Designing a nanobody against ribosomal protein uS19

A leucine projects from a helix of the target, and the starting nanobody gathers leucine, threonine and tyrosine side chains around it. The target is small ribosomal subunit protein uS19 from unclassified Mycoplasmatales.

Target sequence: MSRSLKKELFINPKLKKKIDEYNKKIAELLKQGDEQKEIDKIYSNPIKVWSRSSTIYPEMIGFTIEIHKGKGFTKRQITQNMVGHKLGVFSPTRKTGKKGKAGTH

Starting nanobody: QVQLVESGGGLVQAGGSLRLSCAASGSISSLNRMGWYRQAPGKQRELVATILPNGLMYYADSVKGRFTISRDNAKNTVYLQMNSLKPEDTAVYYCRHYESYWGRSGDYWGQGTQVTVSS

Co-folded model of the target and the binder:
Amino acid sequence: MSRSLKKELFINPKLKKKIDEYNKKIAELLKQGDEQKEIDKIYSNPIKVWSRSSTIYPEMIGFTIEIHKGKGFTKRQITQNMVGHKLGVFSPTRKTGKKGKAGTH
Amino acid sequence: QVQLVESGGGLVQAGGSLRLSCAASGSISSLNRMGWYRQAPGKQRELVATILPNGLMYYADSVKGRFTISRDNAKNTVYLQMNSLKPEDTAVYYCRHYESYWGRSGDYWGQGTQVTVSS
Repeated sequence: MSRSLKKELFINPKLKKKIDEYNKKIAELLKQGDEQKEIDKIYSNPIKVWSRSSTIYPEMIGFTIEIHKGKGFTKRQITQNMVGHKLGVFSPTRKTGKKGKAGTH
Repeated sequence: QVQLVESGGGLVQAGGSLRLSCAASGSISSLNRMGWYRQAPGKQRELVATILPNGLMYYADSVKGRFTISRDNAKNTVYLQMNSLKPEDTAVYYCRHYESYWGRSGDYWGQGTQVTVSS
């Protein structure tokens, strides 16, 4: 586990900065006492991400990410089992199942 | 719903150590926040330590360097290792399990375990 955290992984710098900022805010709220509702707001506040190639890393667990998919975003809450995968894996750009109105002919 | 059971409290001399355990059972979110709070007689309850879903740990200034929180996810158990104990650490220690998940929240407390540190 710790060996994979030593590798340099691609993380969009703006995403990393936002995650660091949010974790710092949570630490400050915890020092002020029982601020659980305010902490929930931080976890629930979606971070929009266009860089589908960013790798999910442990400090992201719990946060809500909206992952770009061409037209729109897929909203996901990051869990332990997602760590190590690229964000784009969880926001497919191709529809599954039956083809709808895309084939009007 | 979550049930919490604390153990490990007791009487110890100053400079000694104790390890508190809090086992959680029931419907447990993987994105929970578990922590330890304490309340000394005549004082308000205060946060001692908490561990976030991402594994980051936060400590009250009064216990930094002396107390260590840890978690065993397989057992749904959180621990508080308390070293270099002082009479000021005397309190009832409560485990708390807080969770929030897409419009759902739960806030659960254990019944508490007494820690008494004699000079």

Every structure and outcome here comes from computation, with nothing measured in an experiment. Numbering runs sequentially along each chain and follows no antibody scheme. Each round alters the parent sequence, the best design so far. Replaced residues belong to the binder, and the partners they touch belong to the target.

1. Problem: Tyr98 touches Gln36 and hydrogen-bonds to Asp40, Trp102 touches Lys75 and bonds to Gln77, and Arg104 has no steady partner. What follows from isoleucine in place of Tyr98, methionine in place of Trp102 and glycine in place of Arg104? Solution: Predicted binding is stronger, and all three are kept. Ile98 retains Gln36, Met102 only grazes Gln77, and binder Arg33 loses Ile39, Asp40 and Tyr43. These thinner contacts do not explain the gain.

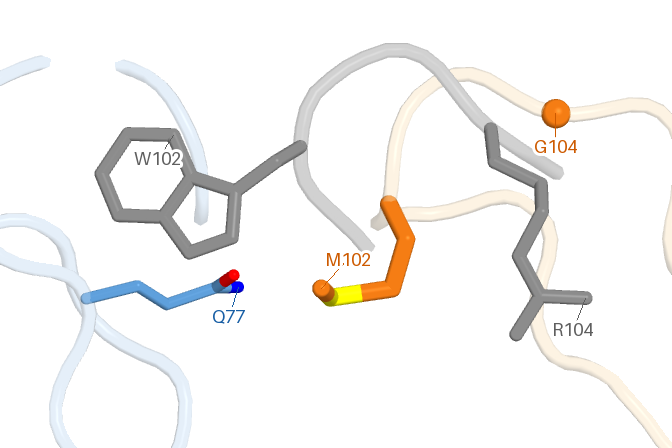
Methionine in place of Trp102 and glycine in place of Arg104, with target Gln77 and the old binder laid onto the new pose (old side chains gray, new orange, target blue). Here and below, any dashes link polar atoms that lie close in one sampled model; the text counts only contacts that most of the models share.

2. Problem: Leu31 rests on Gln77 and Thr79, Arg33 hydrogen-bonds to Gln36, and Thr50 meets Leu30. What about proline in place of Leu31 and leucine in place of both Arg33 and Thr50? Solution: Predicted affinity is far lower. Pro31 shifts to Gly62, and both new leucines meet Leu30, which binder Leu47 and Tyr58 lose. Crowding there may contribute.

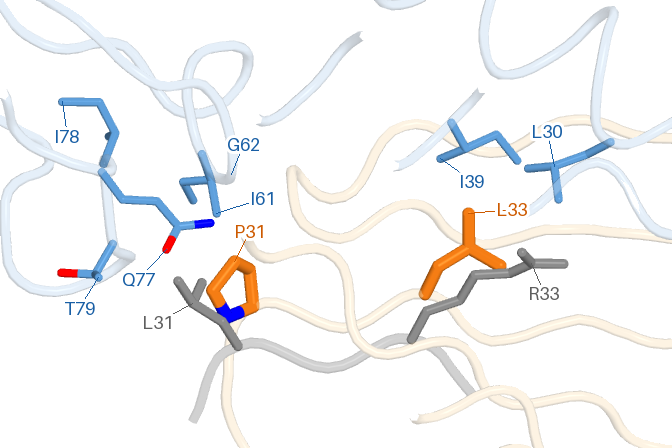
Proline in place of Leu31 and leucine in place of Arg33, with target Leu30, Gly62, Gln77 and Thr79.

3. Problem: Gly106 makes no lasting contact. Does leucine in place of Gly106 matter? Solution: Predicted affinity is higher, so Leu106 stays. It has no steady partner either, but the hydrogen bond to target Asp40 passes from binder Ser100 to Ser105. Replacing a flexible glycine may reshape this loop, CDR3.

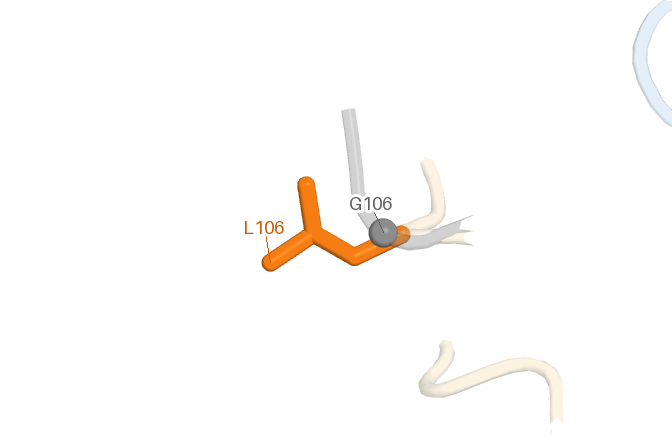
Leucine in place of Gly106, with no target residue near enough to draw.

4. Problem: Leu52 touches Ile26, Pro53 touches Tyr43, Arg96 forms a salt bridge with Asp34, and Tyr101 lacks a steady partner. What comes of tyrosine in place of Leu52, isoleucine of Pro53, glycine of Arg96 and tryptophan of Tyr101? Solution: Predicted binding is much weaker. The complex cannot be modelled reliably, so contacts offer no explanation.

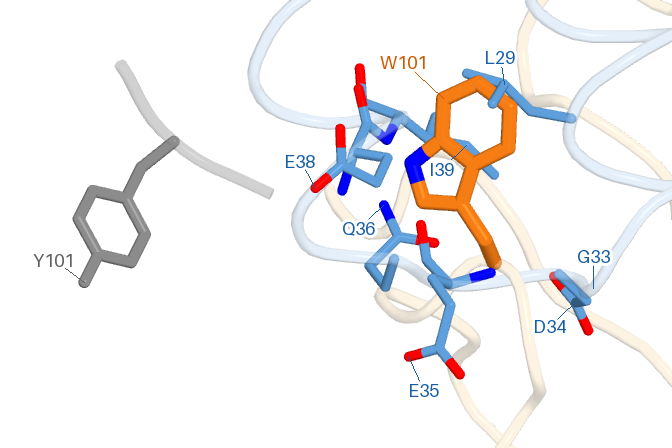
Tryptophan in place of Tyr101, laid onto the earlier design's pose, with target Asp34, Glu35 and Gln36.

5. Problem: Leu52 lies against Ile26. How does phenylalanine in place of Leu52 fare? Solution: Predicted affinity is lower. The ring reaches Ile26, Leu30, Ile39 and Tyr43, but binder Pro53 loses Tyr43. It probably gains its contacts at the expense of the neighboring fit.

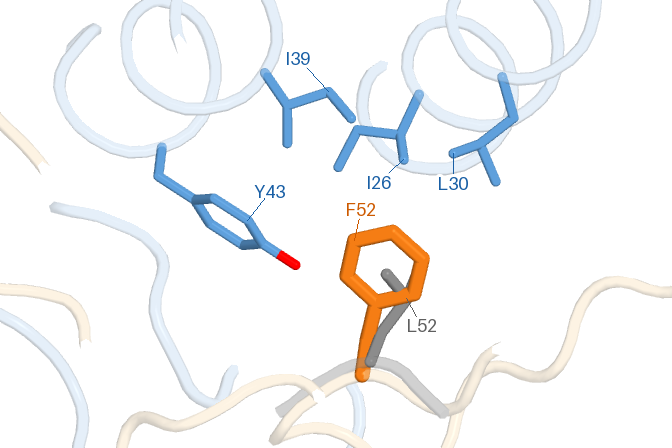
Phenylalanine in place of Leu52, with target Ile26, Leu30, Ile39 and Tyr43.

6. Problem: Ser29, Met34, Ser100 and Tyr101 all lack steady partners. What if phenylalanine, arginine, valine and leucine, respectively, take their places? Solution: Predicted binding is stronger, and all four join the parent sequence. Val100 leans on Tyr43 and makes a backbone hydrogen bond to Gln77, while Leu101 brushes Ser44 and Gln77. Binder Leu31 gains Gly62, and Met102 gains Lys75 and Arg76. Nonpolar valine plausibly suits the aromatic ring, though no replacement is isolated.

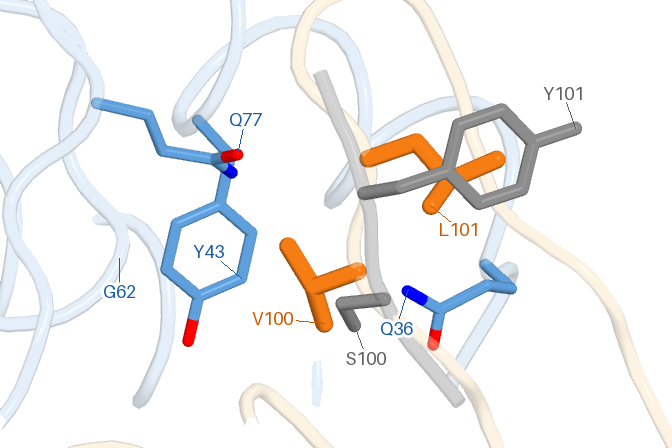
Valine in place of Ser100 and leucine in place of Tyr101, with target Tyr43 and Gln77.

7. Problem: Arg33 now forms a salt bridge with Asp34 and a hydrogen bond to Gln36. What does valine in place of Arg33 do? Solution: It weakens predicted binding. Val33 touches Leu30, and binder Tyr37 also loses Asp34. Nonpolar contact apparently cannot repay the loss of bonds around that acid.

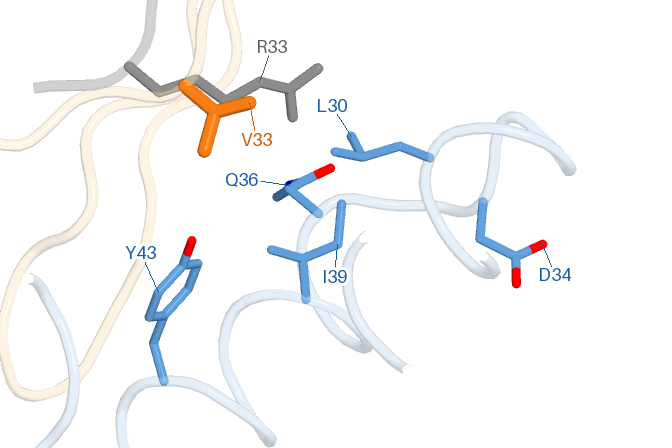
Valine in place of Arg33, with target Leu30, Asp34 and Gln36.

8. Problem: Leu31 covers Gly62, Gln77 and Thr79, while Leu52, Pro53 and Leu56 meet Ile26, Tyr43 and Asn23, respectively. What about lysine in place of Leu31, phenylalanine of Leu52, and valine of both Pro53 and Leu56? Solution: Predicted affinity is much lower, and no dependable structure emerges. Phenylalanine is already unfavorable alone, but the others' share is unknown.

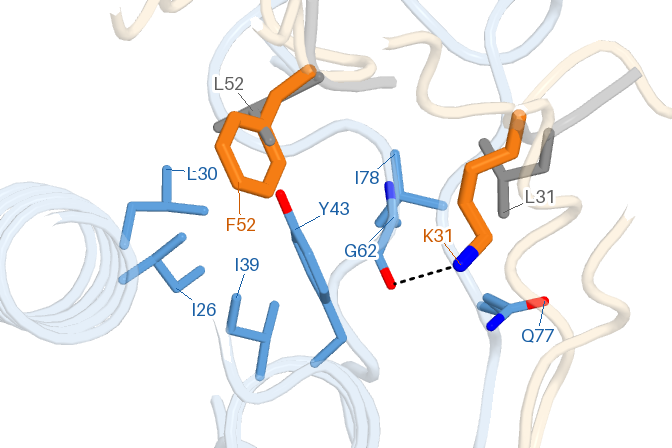
Lysine in place of Leu31 and phenylalanine in place of Leu52, with target Ile26, Tyr43, Gly62 and Gln77.

9. Problem: Leu52 and Pro53 meet Ile26 and Tyr43, while Met102 lies along Lys75, Arg76 and Gln77, its backbone bonded to Ser44. What follows from alanine in place of Leu52, tyrosine of Pro53 and lysine of Met102? Solution: Far weaker binding is predicted, with the binder's placement uncertain. Repulsion of the new lysine by target Lys75 and Arg76 is only a guess.

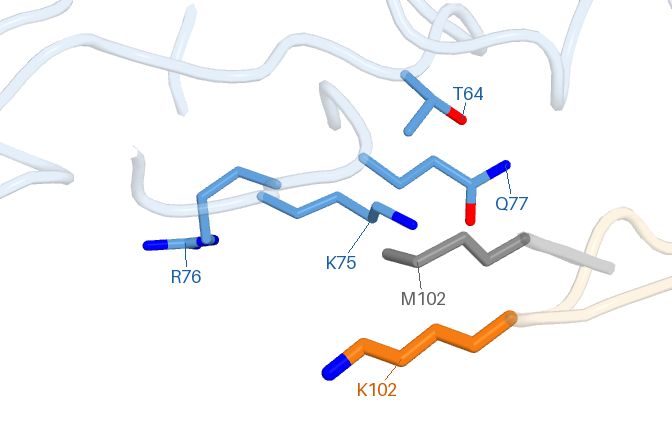
Lysine in place of Met102, with target Thr64, Lys75, Arg76 and Gln77.

10. Problem: Leu31 covers Gly62, Gln77 and Thr79, Tyr58 spans Leu30 and Lys31, Ile98 meets Gln36, and Gly103 grazes Ser44. What about tyrosine in place of both Leu31 and Ile98, leucine of Tyr58 and valine of Gly103? Solution: Predicted affinity is far lower. Tyr98 bonds to Asp40, but Tyr31 shifts to Ile61 and Thr79, Leu58 moves to Ala27, and binder Thr50 loses Leu30. Uncovering that leucine may be costly.

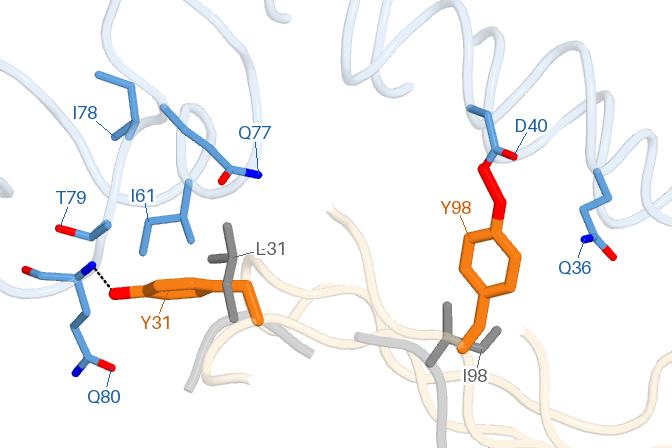
Tyrosine in place of Leu31 and Ile98, with target Gln36, Asp40, Ile61 and Thr79.

11. Problem: Tyr58 spans Leu30 and Lys31, Arg96 pairs with Asp34, Val100 holds Tyr43 and Gln77, and Ser105 bonds to Asp40. What comes of phenylalanine in place of Tyr58, leucine of both Arg96 and Val100, and valine of Ser105? Solution: Predicted binding is much weaker. Phe58 meets Ala27 and Leu30, and Leu100 keeps valine's contacts. Leu96 and Val105 cannot bond to the aspartates as their predecessors do, a likely part of the cost.

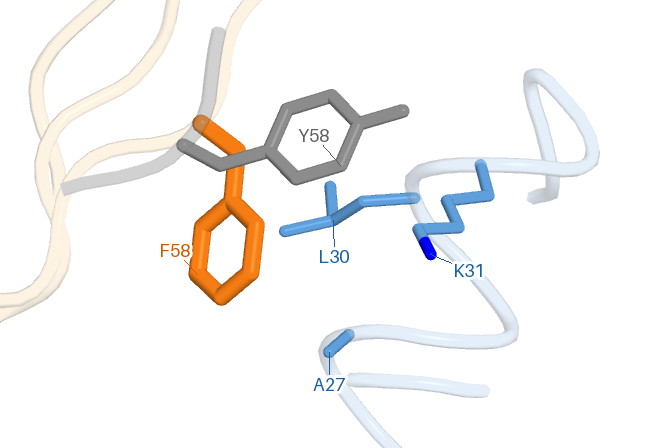
Phenylalanine in place of Tyr58, with target Ala27, Leu30 and Lys31.

12. Problem: Leu52 touches Ile26, Pro53 touches Tyr43, Tyr58 spans Leu30 and Lys31, and Leu101 brushes Ser44 and Gln77. What if methionine, leucine, isoleucine and serine, respectively, take their places? Solution: Lower affinity is predicted. Met52 spreads along the helix, Leu53 adds Ile61, and Ser101 makes a backbone bond to Gln77. However, Ile58 loses Leu30, binder Arg33 its salt bridge and binder Asn54 its bond to Glu59, which may outweigh those gains.

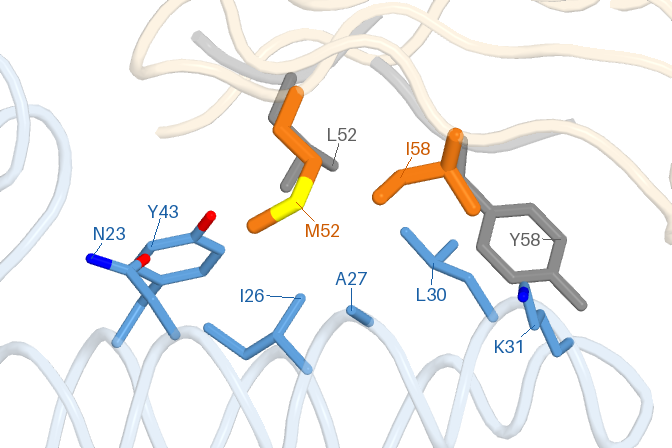
Methionine in place of Leu52 and isoleucine in place of Tyr58, with target Asn23, Ile26, Leu30 and Lys31.

13. Problem: Val100 leans on Tyr43, its backbone bonded to Gln77. What does isoleucine in place of Val100 do? Solution: Predicted affinity is essentially unchanged, and valine stays. Both contacts persist, so the extra carbon seems to add little.

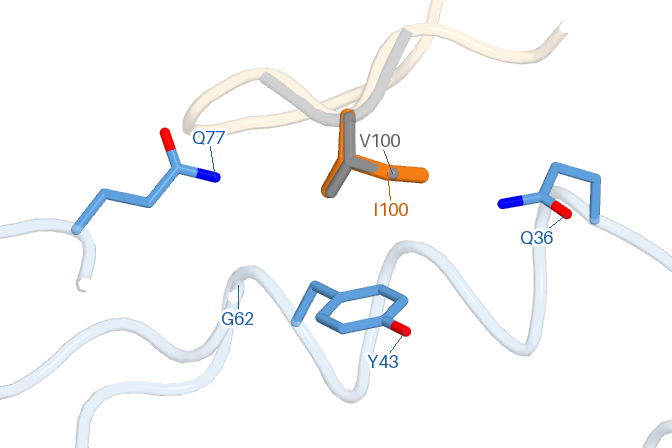
Isoleucine in place of Val100, with target Tyr43 and Gln77.

14. Problem: Leu101 brushes Ser44 and Gln77. How does glutamine in place of Leu101 fare? Solution: Predicted binding is about the same, and leucine stays. Glutamine touches those residues just as lightly, suggesting that this side chain contributes little.

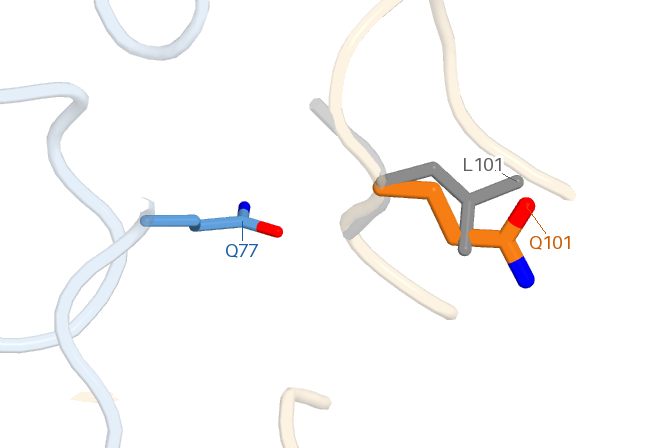
Glutamine in place of Leu101, with target Gln77.

15. Problem: Leu52 rests on Ile26. What about tryptophan in place of Leu52? Solution: Predicted binding is far weaker. Trp52 touches Ile26 and Leu30 and hydrogen-bonds to Tyr43, yet binder Pro53 loses Tyr43 and Asn54 loses its bonds to Asn23 and Glu59. This larger ring seems to disturb its neighbors more than phenylalanine does.

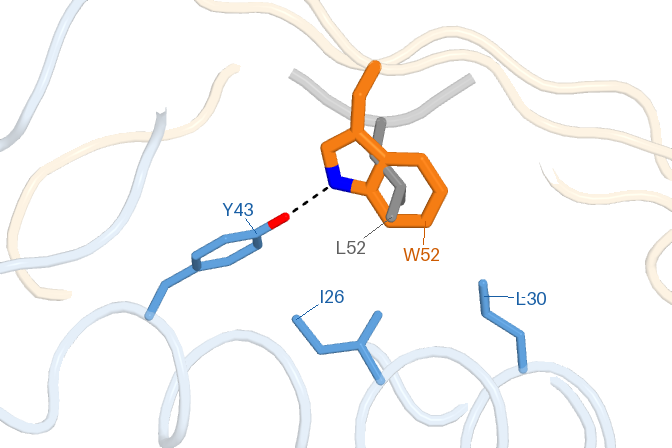
Tryptophan in place of Leu52, with target Ile26, Leu30 and Tyr43.

16. Problem: Leu31 covers Gly62, Gln77 and Thr79, Leu52 meets Ile26, Ile98 meets Gln36, and Ser105 bonds to Asp40. What if threonine, isoleucine, leucine and aspartate, respectively, take their places? Solution: Much lower affinity is predicted. The first three only skim the target, and Asp105 sits beside Asp40. Looser packing and charge repulsion probably both contribute.

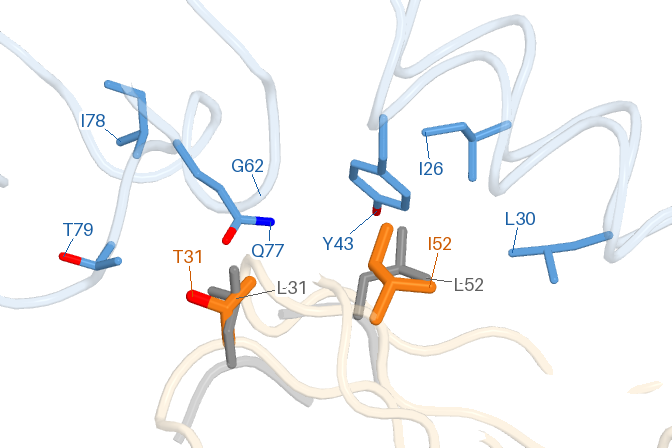
Threonine in place of Leu31 and isoleucine in place of Leu52, with target Ile26, Gly62, Gln77 and Thr79.

17. Problem: Leu52 meets Ile26, Ile98 meets Gln36, and Gly103 grazes Ser44. What follows from tyrosine in place of both Leu52 and Gly103, with threonine in place of Ile98? Solution: Predicted binding weakens greatly. Tyr52 trades Ile26 for Leu30, Ile39 and Tyr43, and the other replacements find no steady partner. Binder Pro53 again loses Tyr43, consistent with crowding by a ring.

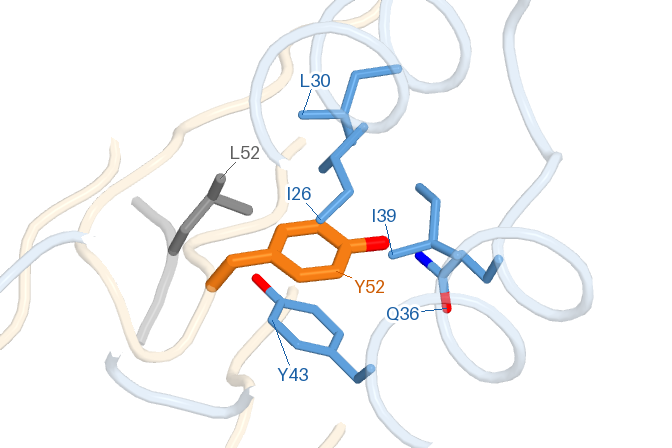
Tyrosine in place of Leu52, with target Ile26, Leu30, Ile39 and Tyr43.

18. Problem: Leu31 covers Gly62, Gln77 and Thr79, Thr50 touches Leu30, and Ile98 touches Gln36. What about isoleucine in place of Leu31 and tyrosine of both Thr50 and Ile98? Solution: Predicted affinity is far lower. Those contacts survive, and Tyr50 and Tyr98 add hydrogen bonds to Gln36 and Asp40. Binder Arg33 switches from Asp34 to Asp40, so the rings may upset the arrangement around Asp34.

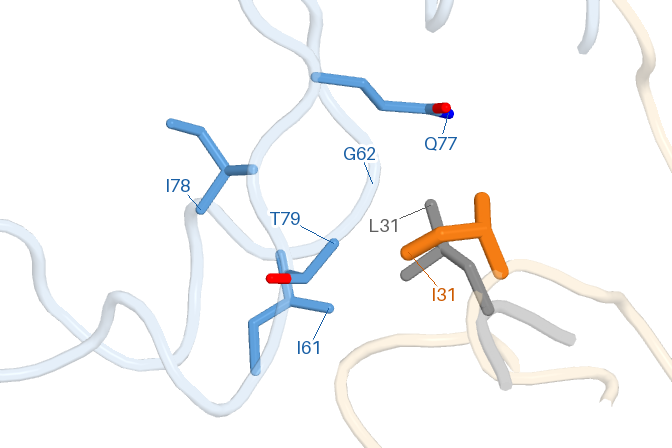
Isoleucine in place of Leu31, with target Gly62, Gln77 and Thr79.

19. Problem: Met57 and Glu99 lack steady partners, Val100 holds Tyr43 and Gln77, and Gly103 grazes Ser44. What comes of isoleucine in place of Met57 and Val100, and aspartate in place of Glu99 and Gly103? Solution: Predicted binding holds about level, and the parent sequence stands. The contacts are unchanged, which probably explains the tolerance.

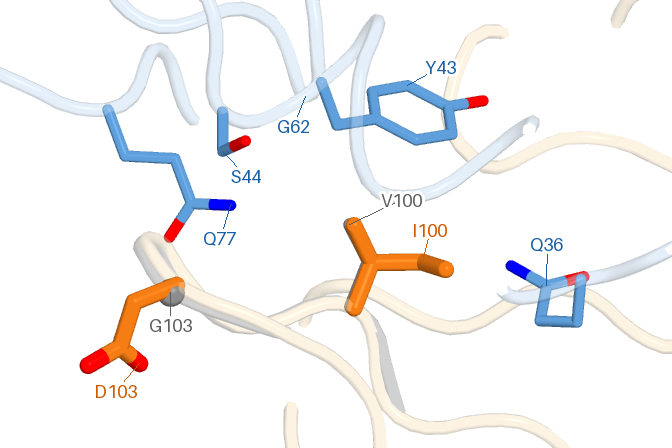
Isoleucine in place of Val100 and aspartate in place of Gly103, with target Tyr43, Ser44 and Gln77.

The best design comes from round 6 and includes the replacements of rounds 1 and 3, giving Phe29, Arg34, Ile98, Val100, Leu101, Met102, Gly104 and Leu106. Its predicted binding is far stronger than the starting nanobody's, and its interface is modelled with confidence.

Final sequence: QVQLVESGGGLVQAGGSLRLSCAASGSIFSLNRRGWYRQAPGKQRELVATILPNGLMYYADSVKGRFTISRDNAKNTVYLQMNSLKPEDTAVYYCRHIEVLMGGSLDYWGQGTQVTVSS

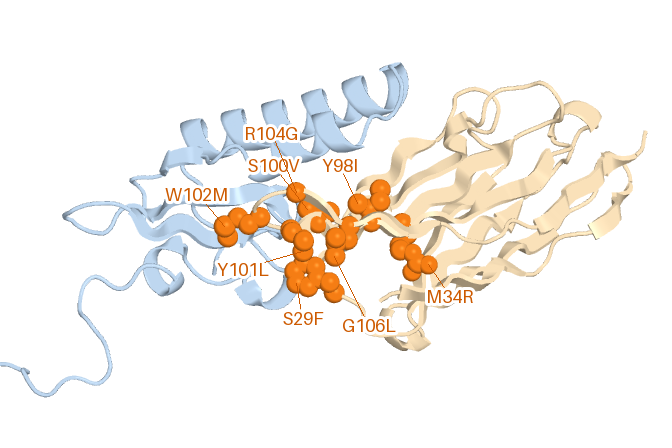
The final complex, with the target pale blue, the binder pale orange and side chains that differ from the start as orange spheres.

What does this target want? The predictions favor closely fitted packing on its helices: binder Leu47, Thr50 and Tyr58 around Leu30, Leu52 on Ile26, Ile98 on Gln36, and Pro53 with valine or isoleucine at position 100 on Tyr43. Along the target's strands, they favor nonpolar Leu31 and Met102 near Gln77. They also favor polar partners where the target offers them: binder Arg33, Tyr37 and Arg96 for Asp34, Ser105 for Asp40, and Asn54 for Asn23 and the Glu59 backbone.

The clearest things to avoid in the binder are an aromatic ring at position 52 and valine in place of Arg33. Removing the charge at 96 or placing an acid at 105 also looks unfavorable, though that evidence comes from combined replacements. Positions 57, 99, 101 and 103 tolerate some change, and added contacts alone are a poor guide to predicted affinity.